Reshaping a nanobody against acylphosphatase

A lysine stands out as the only charged residue in a patch of helix and loop on acylphosphatase from Acaryochloris marina, the target of this nanobody. All structures and binding effects described here come from computation rather than experiment.

Target sequence: MMPNIICLKAVISGKVQGVGYRYSTRAKAQSLGLVGWVRNLPDGRVEAMAEGERTQVDKLIEWFKQGPPAAEVSKVDVDEESLGEFRAFEILR

Starting nanobody: QVQLQESGGGLVQPGGSLRLSCAASGSISSIIYMGWYRQPPGKQREWVATIYDEDLIYYADSVKGRFAISRDNAKNTVYLQMNDLKPEDTAVYYCNADTGSGASWGQGTQVTVSS

Co-folded model of the target and the binder:
Amino acid sequence: MMPNIICLKAVISGKVQGVGYRYSTRAKAQSLGLVGWVRNLPDGRVEAMAEGERTQVDKLIEWFKQGPPAAEVSKVDVDEESLGEFRAFEILR
Amino acid sequence: QVQLQESGGGLVQPGGSLRLSCAASGSISSIIYMGWYRQPPGKQREWVATIYDEDLIYYADSVKGRFAISRDNAKNTVYLQMNDLKPEDTAVYYCNADTGSGASWGQGTQVTVSS
Repeated sequence: MMPNIICLKAVISGKVQGVGYRYSTRAKAQSLGLVGWVRNLPDGRVEAMAEGERTQVDKLIEWFKQGPPAAEVSKVDVDEESLGEFRAFEILR
Repeated sequence: QVQLQESGGGLVQPGGSLRLSCAASGSISSIIYMGWYRQPPGKQREWVATIYDEDLIYYADSVKGRFAISRDNAKNTVYLQMNDLKPEDTAVYYCNADTGSGASWGQGTQVTVSS
């Protein structure tokens, strides 16, 4: 039986840049065994792509609603994406 | 598990300084960040400062320019240098550490700023 591997894209709105969001996201994703990336968007939002086992991806998405201590998250928009060829969870510039 | 112990609180006059310490022990290799929160009398706990690896540091607006967080990796200790203290800084200060799987908290140290 094959594992249920999915890829979700999240866009996080609020006071979410300059607050450690990308660093906390990478650390959380690594602890969950996920691959993908996270980056700041020019409009002040944070965007992430997370791929791995569905239960673990869902945990990361739920964590996005709170974020790191300095963050004030107002909204998390999630879309399912095609699987990628990620090797690790990275911070993109 | 990570265990945290704060020290350095006390009574100080407005304009004065204190340095808080937070020593970490236990499963410290899993710590993602450490930081400080405070709970003023009769109010909810509020975030003060956070330090990540490589000295990536964030502060609450109310303390920027007055407080400085730092780390001594050899002692697994985080410090909060508090300068230009004001009566509104009076609170119990709590150290925390987050490992990605959960947060650990110290028992707190009282800081009182009073003339």

Numbering runs sequentially along each chain, not by an antibody scheme. Every replacement is in the nanobody, and each variant is built on and compared with the best design so far.

The first variant makes D98E and A103S in CDR3. The starting design cannot be placed reliably on the target, so the old contacts are unknown. Computed binding goes up, and both replacements are kept. E98 forms a salt bridge with target K28, while S103 makes no lasting contact. Glutamate's longer reach may help, but the two changes are not separated.

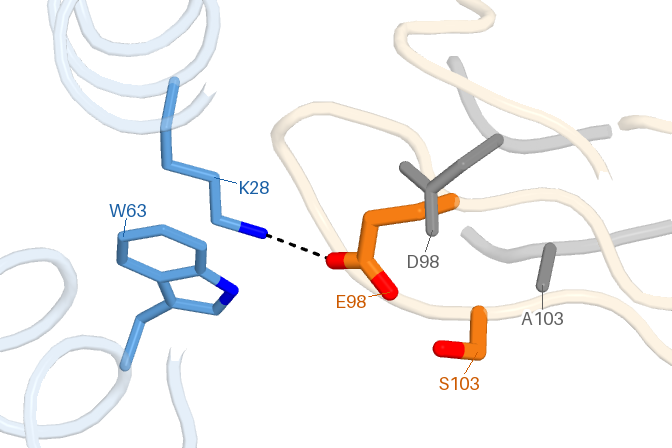
D98E and A103S with target K28 and W63, showing old side chains in gray, new ones in orange and target residues in blue. Throughout, dashed lines are the polar contacts of just the one model drawn; a bond that most other predictions lack is treated as absent in the text.

Next come I32S, L56Y and G100R. I32 in CDR1 rests against target A27 and K28, L56 in CDR2 meets target Y23, and the G100 backbone hydrogen-bonds to target K28. The combination is predicted to be harmful and is dropped. No dependable bound structure emerges, so the cause is unclear.

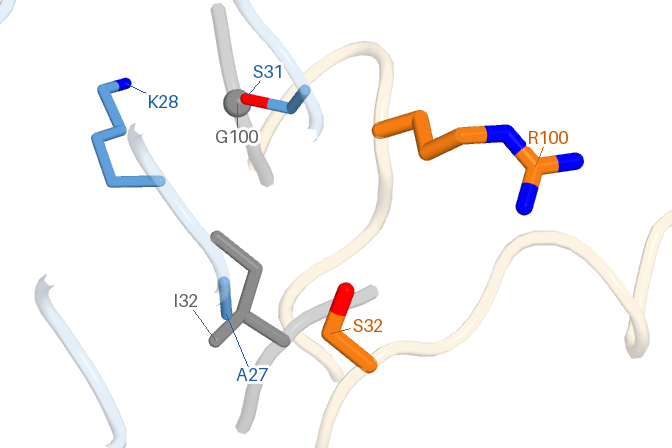
I32S and G100R near target A27, K28 and S31.

I28V shortens a CDR1 residue that has no persistent target contact. It is predicted to be harmless but brings no gain, so I28 stays. Valine makes no steady contact either. Elsewhere, nanobody Y52 picks up target S24 and nanobody Y58 loses target A70.

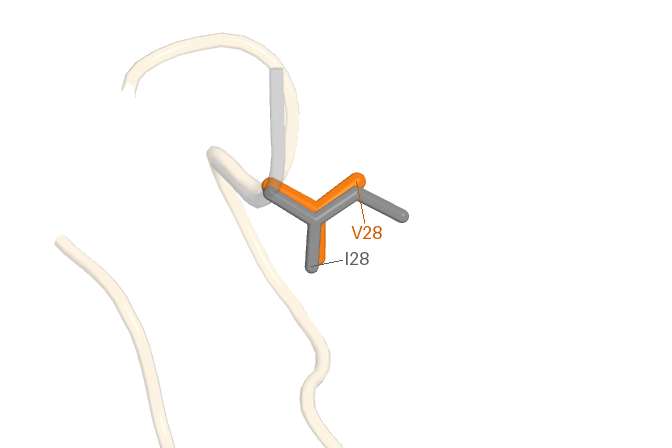
I28V, with no target residue close enough to draw.

Y58N replaces a CDR2 tyrosine that lies against target V19, G20 and A70 and hydrogen-bonds to the G20 backbone. This is expected to enhance affinity, and it becomes the best design so far. N58 keeps the A70 contact and bonds to the backbone of target G18. Nanobody Y52 gains contact with target G20 and a bond to the V19 backbone, and nanobody G100 bonds to target S31. These polar gains may outweigh the loss of some packing and of the E98 salt bridge.

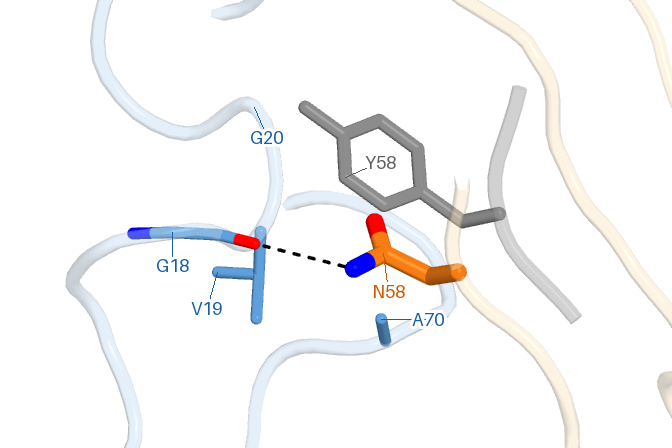
Y58N beside target G18, V19, G20 and A70.

I32L and S101A alter an isoleucine now touching target S24 and A27 and a serine that grazes target S31. Computed binding goes down sharply. Without a reliable model of the complex, a poor fit of leucine's different branching is only a guess.

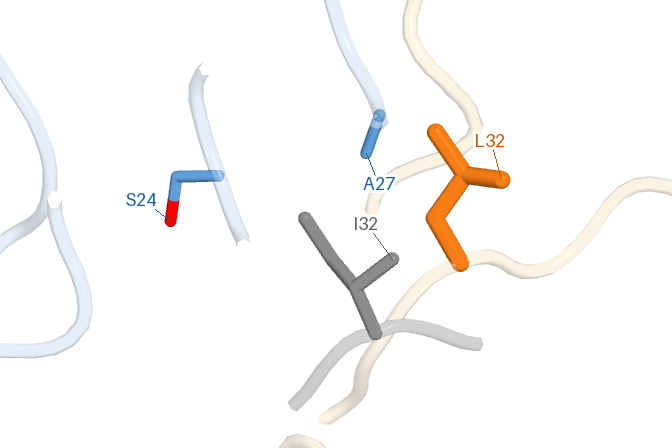
I32L beside target S24 and A27.

Y52S is paired with N58Y. Y52 in CDR2 sits against target G20 and Y23 and bonds to the V19 backbone, while N58 contacts target G18 and A70. The pair is expected to reduce affinity. Y58 meets target V19 and A70 and the E98 salt bridge returns, but S52 holds no steady contact. Serine is probably too small to fill the ring's place.

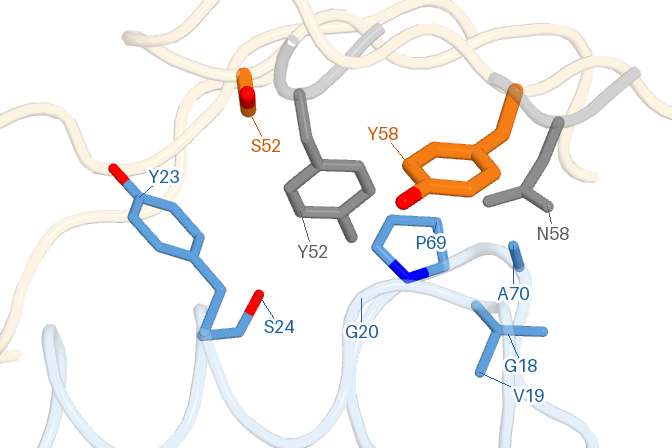
N58Y and Y52S with target V19, G20, Y23 and A70.

L56Y and G100W put aromatic rings where leucine touches target G18 and Y23 and where glycine's backbone bonds to target K28 and S31. The result is predicted to be very harmful, with no convincing bound arrangement. Either ring could crowd the interface.

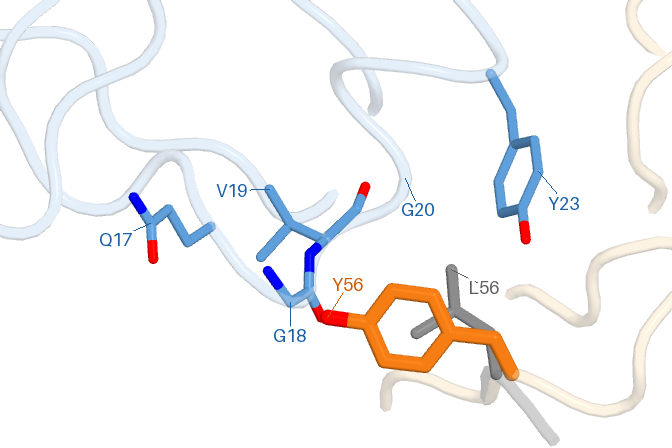
L56Y laid onto the earlier design's pose, near target G18, G20 and Y23.

Another variant combines N58D, E98L and G100P. N58 and G100 hydrogen-bond to the target's loop and helix respectively, while E98 currently has no steady partner. Computed binding goes down steeply, and the nanobody's placement becomes uncertain. Proline restricts the backbone and removes its NH, which could disturb CDR3, though the other replacements may matter as much.

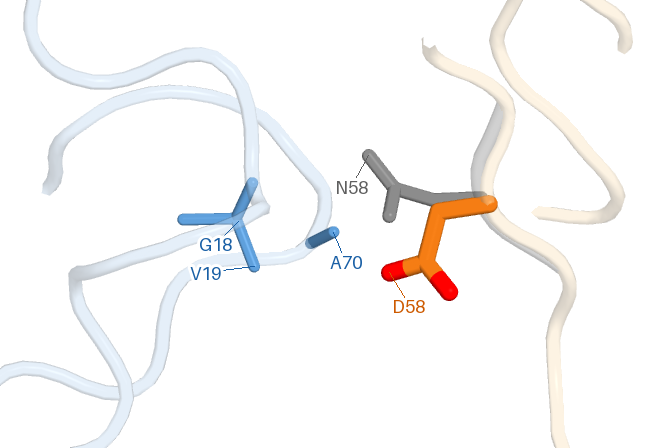
N58D overlaid on the earlier design's pose, with target G18, V19 and A70.

I32L returns with S103G, changing the residue against target S24 and A27 and one without lasting contact. Together they are expected to reduce affinity. L32 keeps only A27. Among other shifts, nanobody Y33 trades target P69 for S24, and nanobody Y52 loses its bond to target V19. Leucine may unsettle its neighbors, though it is not tested alone.

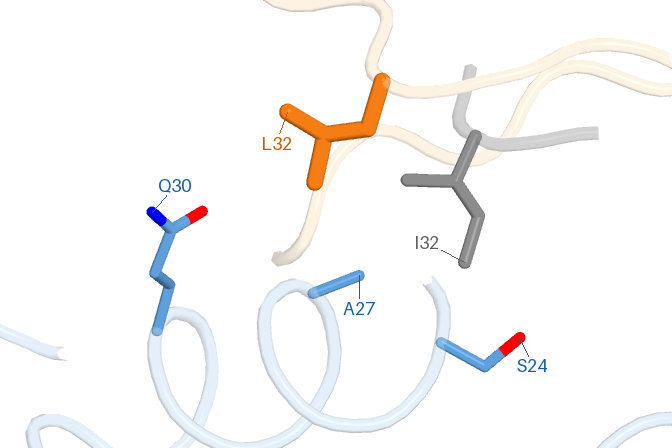
I32L with target S24, A27 and Q30.

N58D by itself changes the amide that bonds to the target G18 backbone and touches A70. It is predicted to be strongly harmful, leaving no trustworthy complex. Aspartate has nearly the same shape, but it cannot donate a hydrogen bond and its charge is probably costly to bury. This could suffice to explain the earlier result with E98L and G100P.

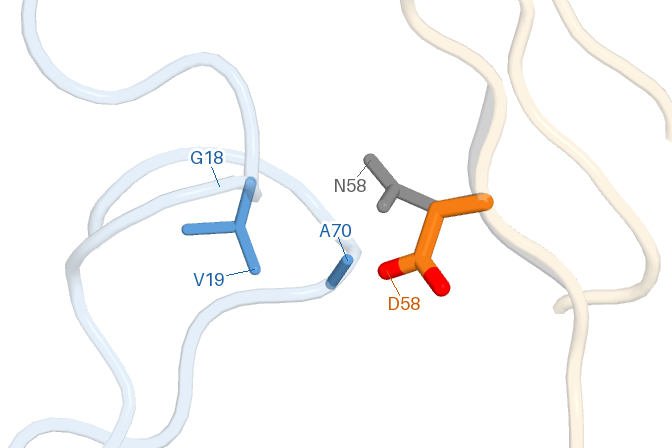
N58D placed on the earlier design's pose, beside target G18, V19 and A70.

N58L and G100V bring hydrophobic side chains to positions that bond to target G18 and to target K28 and S31. Computed binding goes down. L58 touches target V19 and V100 touches target S31, but their hydrogen bonds are gone. New links from nanobody I32, E98 and T99 to target K28 apparently do not compensate.

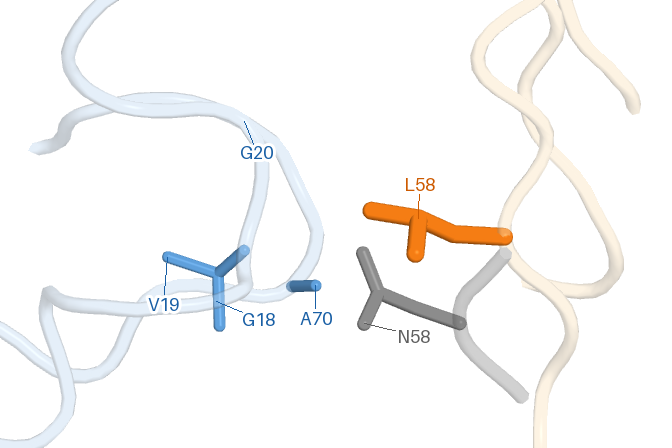
N58L near target G18, V19, G20 and A70.

L56F and G100R enlarge the leucine on target G18 and Y23 and the glycine by target K28 and S31. This is expected to reduce affinity greatly, and no binding geometry can be trusted. Arginine may be both too bulky and poorly suited to a neighboring lysine's positive charge.

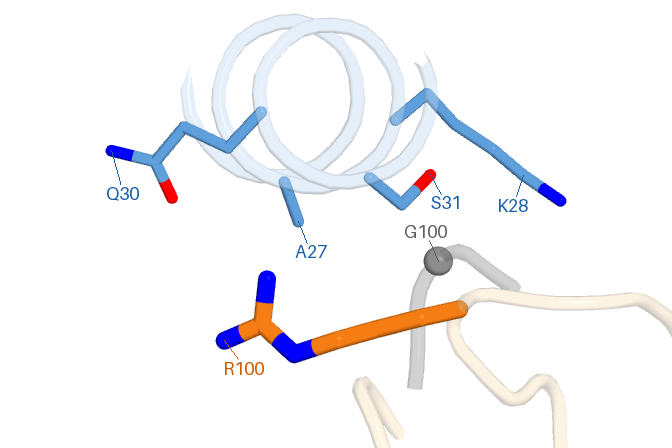
G100R near target A27, K28, Q30 and S31.

Y33L, Y52L and T99Q span all three CDRs. Y33 lies on target P69, Y52 engages target V19, G20 and Y23, and T99 brushes target A27. The trio is predicted to be very harmful. There are no reliable new contacts to inspect, but aromatic rings stack well on proline, so losing Y33 may contribute.

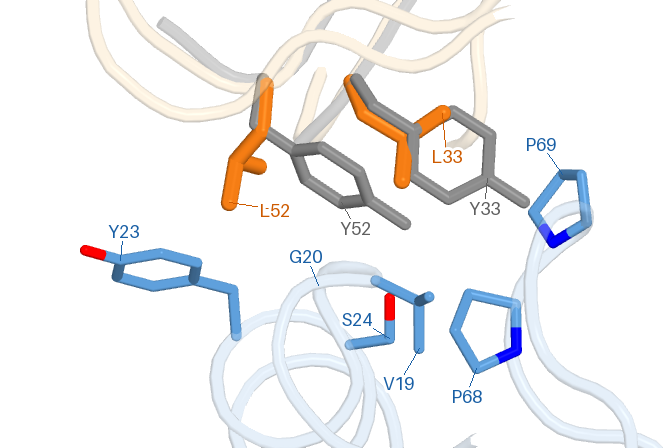
Y52L and Y33L laid onto the earlier design's pose, with target G20, Y23, P68 and P69.

L56F now appears alone, at the leucine touching target G18 and Y23. Computed binding goes down, although F56 meets target G20 and Y23 and the E98 salt bridge reappears. The contacts do not explain the loss. The steeper fall when G100R accompanies it suggests that arginine adds its own penalty.

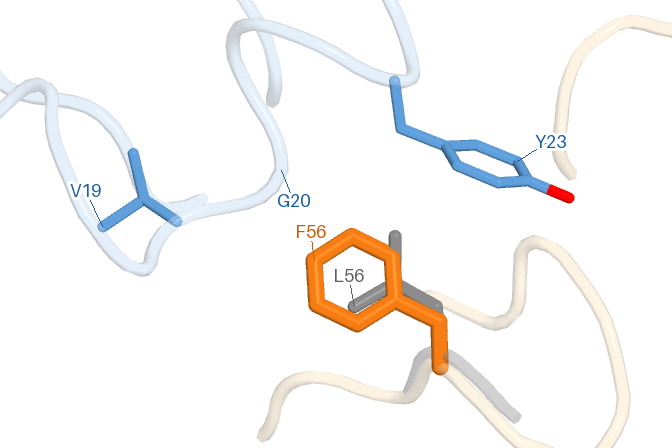
L56F with the old binder laid onto the new pose, near target V19, G20 and Y23.

N58D, G100P and S103G change the partners of target G18, K28 and S31, plus a serine with no steady contact. Computed binding goes down a long way, with no well-defined complex. N58D does similar damage alone, so little can be inferred about the others.

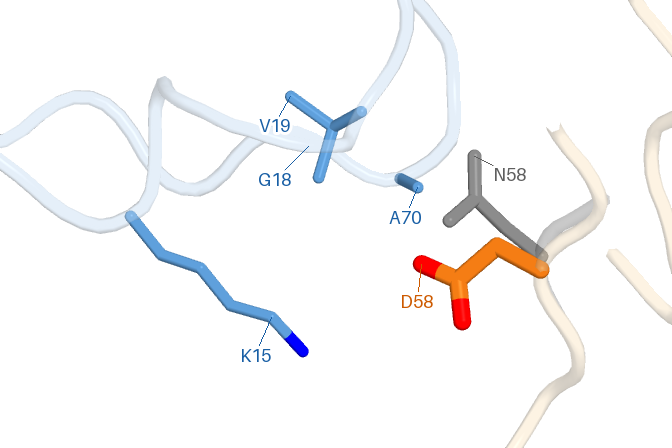
N58D superposed on the earlier design's pose, with target K15, G18, V19 and A70.

Y33R, Y52V and N58R replace residues facing target P69, Y23 and G18 respectively. They are expected to reduce affinity severely, and the model settles on no clear placement. Two arginines probably suit these uncharged loops poorly.

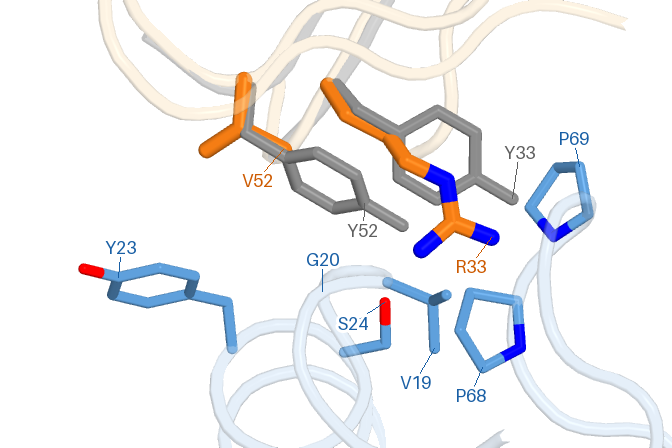
Y52V and Y33R laid onto the earlier design's pose, near target G20, Y23, P68 and P69.

Y33K and N58S exchange the ring on target P69 and the amide bonded to target G18. This too is predicted to be highly harmful, with no credible bound structure. Lysine may cover proline badly, or serine may be too short to reach the loop.

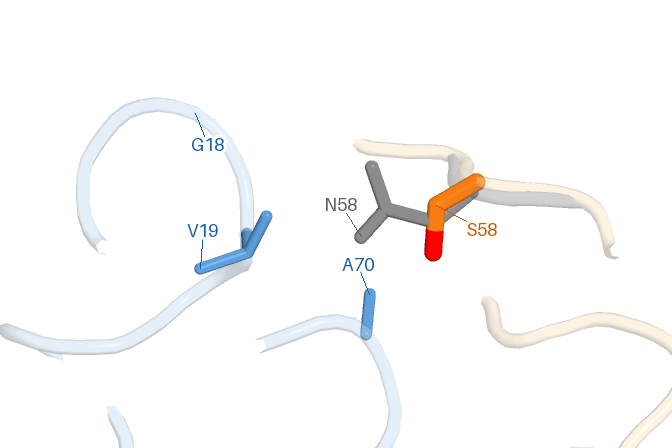
N58S set on the earlier design's pose, beside target G18, V19 and A70.

I28V, Y52M and N58Y are made on the best design so far, still the Y58N variant. I28 has no steady contact, Y52 engages target V19, G20 and Y23, and N58 meets target G18 and A70. Computed binding goes up greatly, and all three are kept. M52 gives up the V19 bond but touches target G20, Y23 and now P68. Y58 regains its earlier loop contacts. Nanobody I32, E98 and T99 engage target K28, while nanobody G100 loses its bond to target S31. Only Y52M distinguishes this design from the earlier I28V variant, which points to methionine, perhaps because its flexible chain fits between the target's helix and loops.

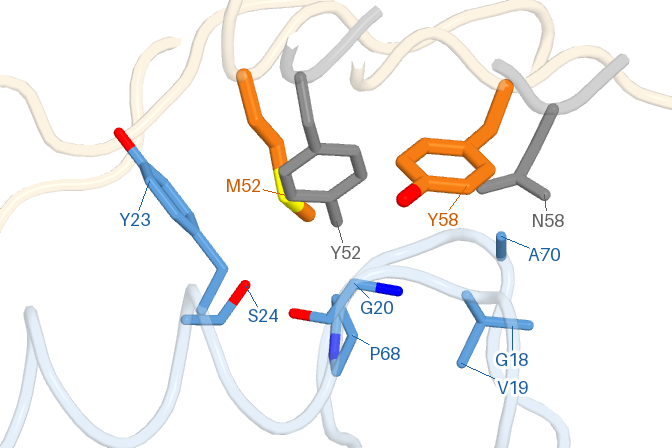
Y52M and N58Y with target V19, G20, Y23, P68 and A70.

This last variant is the best overall, with predicted binding far above the start. It carries I28V, Y52M, D98E and A103S, and position 58 is tyrosine again.

Final nanobody: QVQLQESGGGLVQPGGSLRLSCAASGSVSSIIYMGWYRQPPGKQREWVATIMDEDLIYYADSVKGRFAISRDNAKNTVYLQMNDLKPEDTAVYYCNAETGSGSSWGQGTQVTVSS

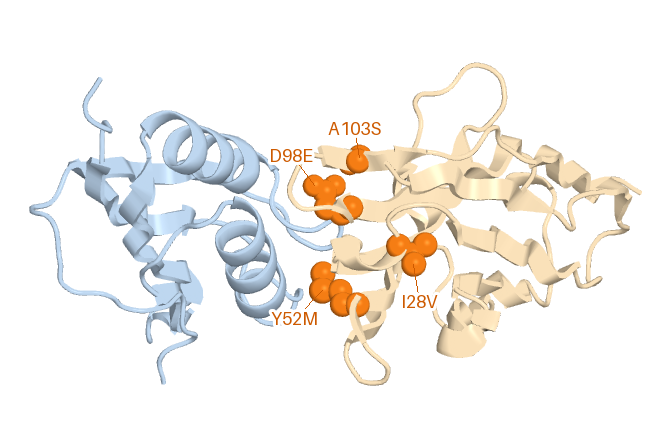
The whole final complex, with the target pale blue, the nanobody pale orange and side chains that differ from the start as orange spheres.

The predictions favor a binder that covers the target's loops with uncharged, mostly hydrophobic side chains. Nanobody M52 spans target G20, Y23 and P68, nanobody Y33, W47 and T50 gather on target P69, and nanobody L56 suits target Y23 better than phenylalanine does. Position 58 favors a neutral group that can hydrogen-bond to the loop backbone: asparagine does better alongside Y52, while tyrosine serves alongside M52.

On the helix, the favored design surrounds target K28 with nanobody I32, the E98 carboxylate and the backbones of T99 and G100, although the salt bridge alone does not track computed binding. The clearest thing to avoid is aspartate at nanobody position 58. Variants that replace nanobody I32, Y33 or G100, or put serine, valine or leucine at 52, also fare worse, but always alongside other replacements, so those warnings are less certain.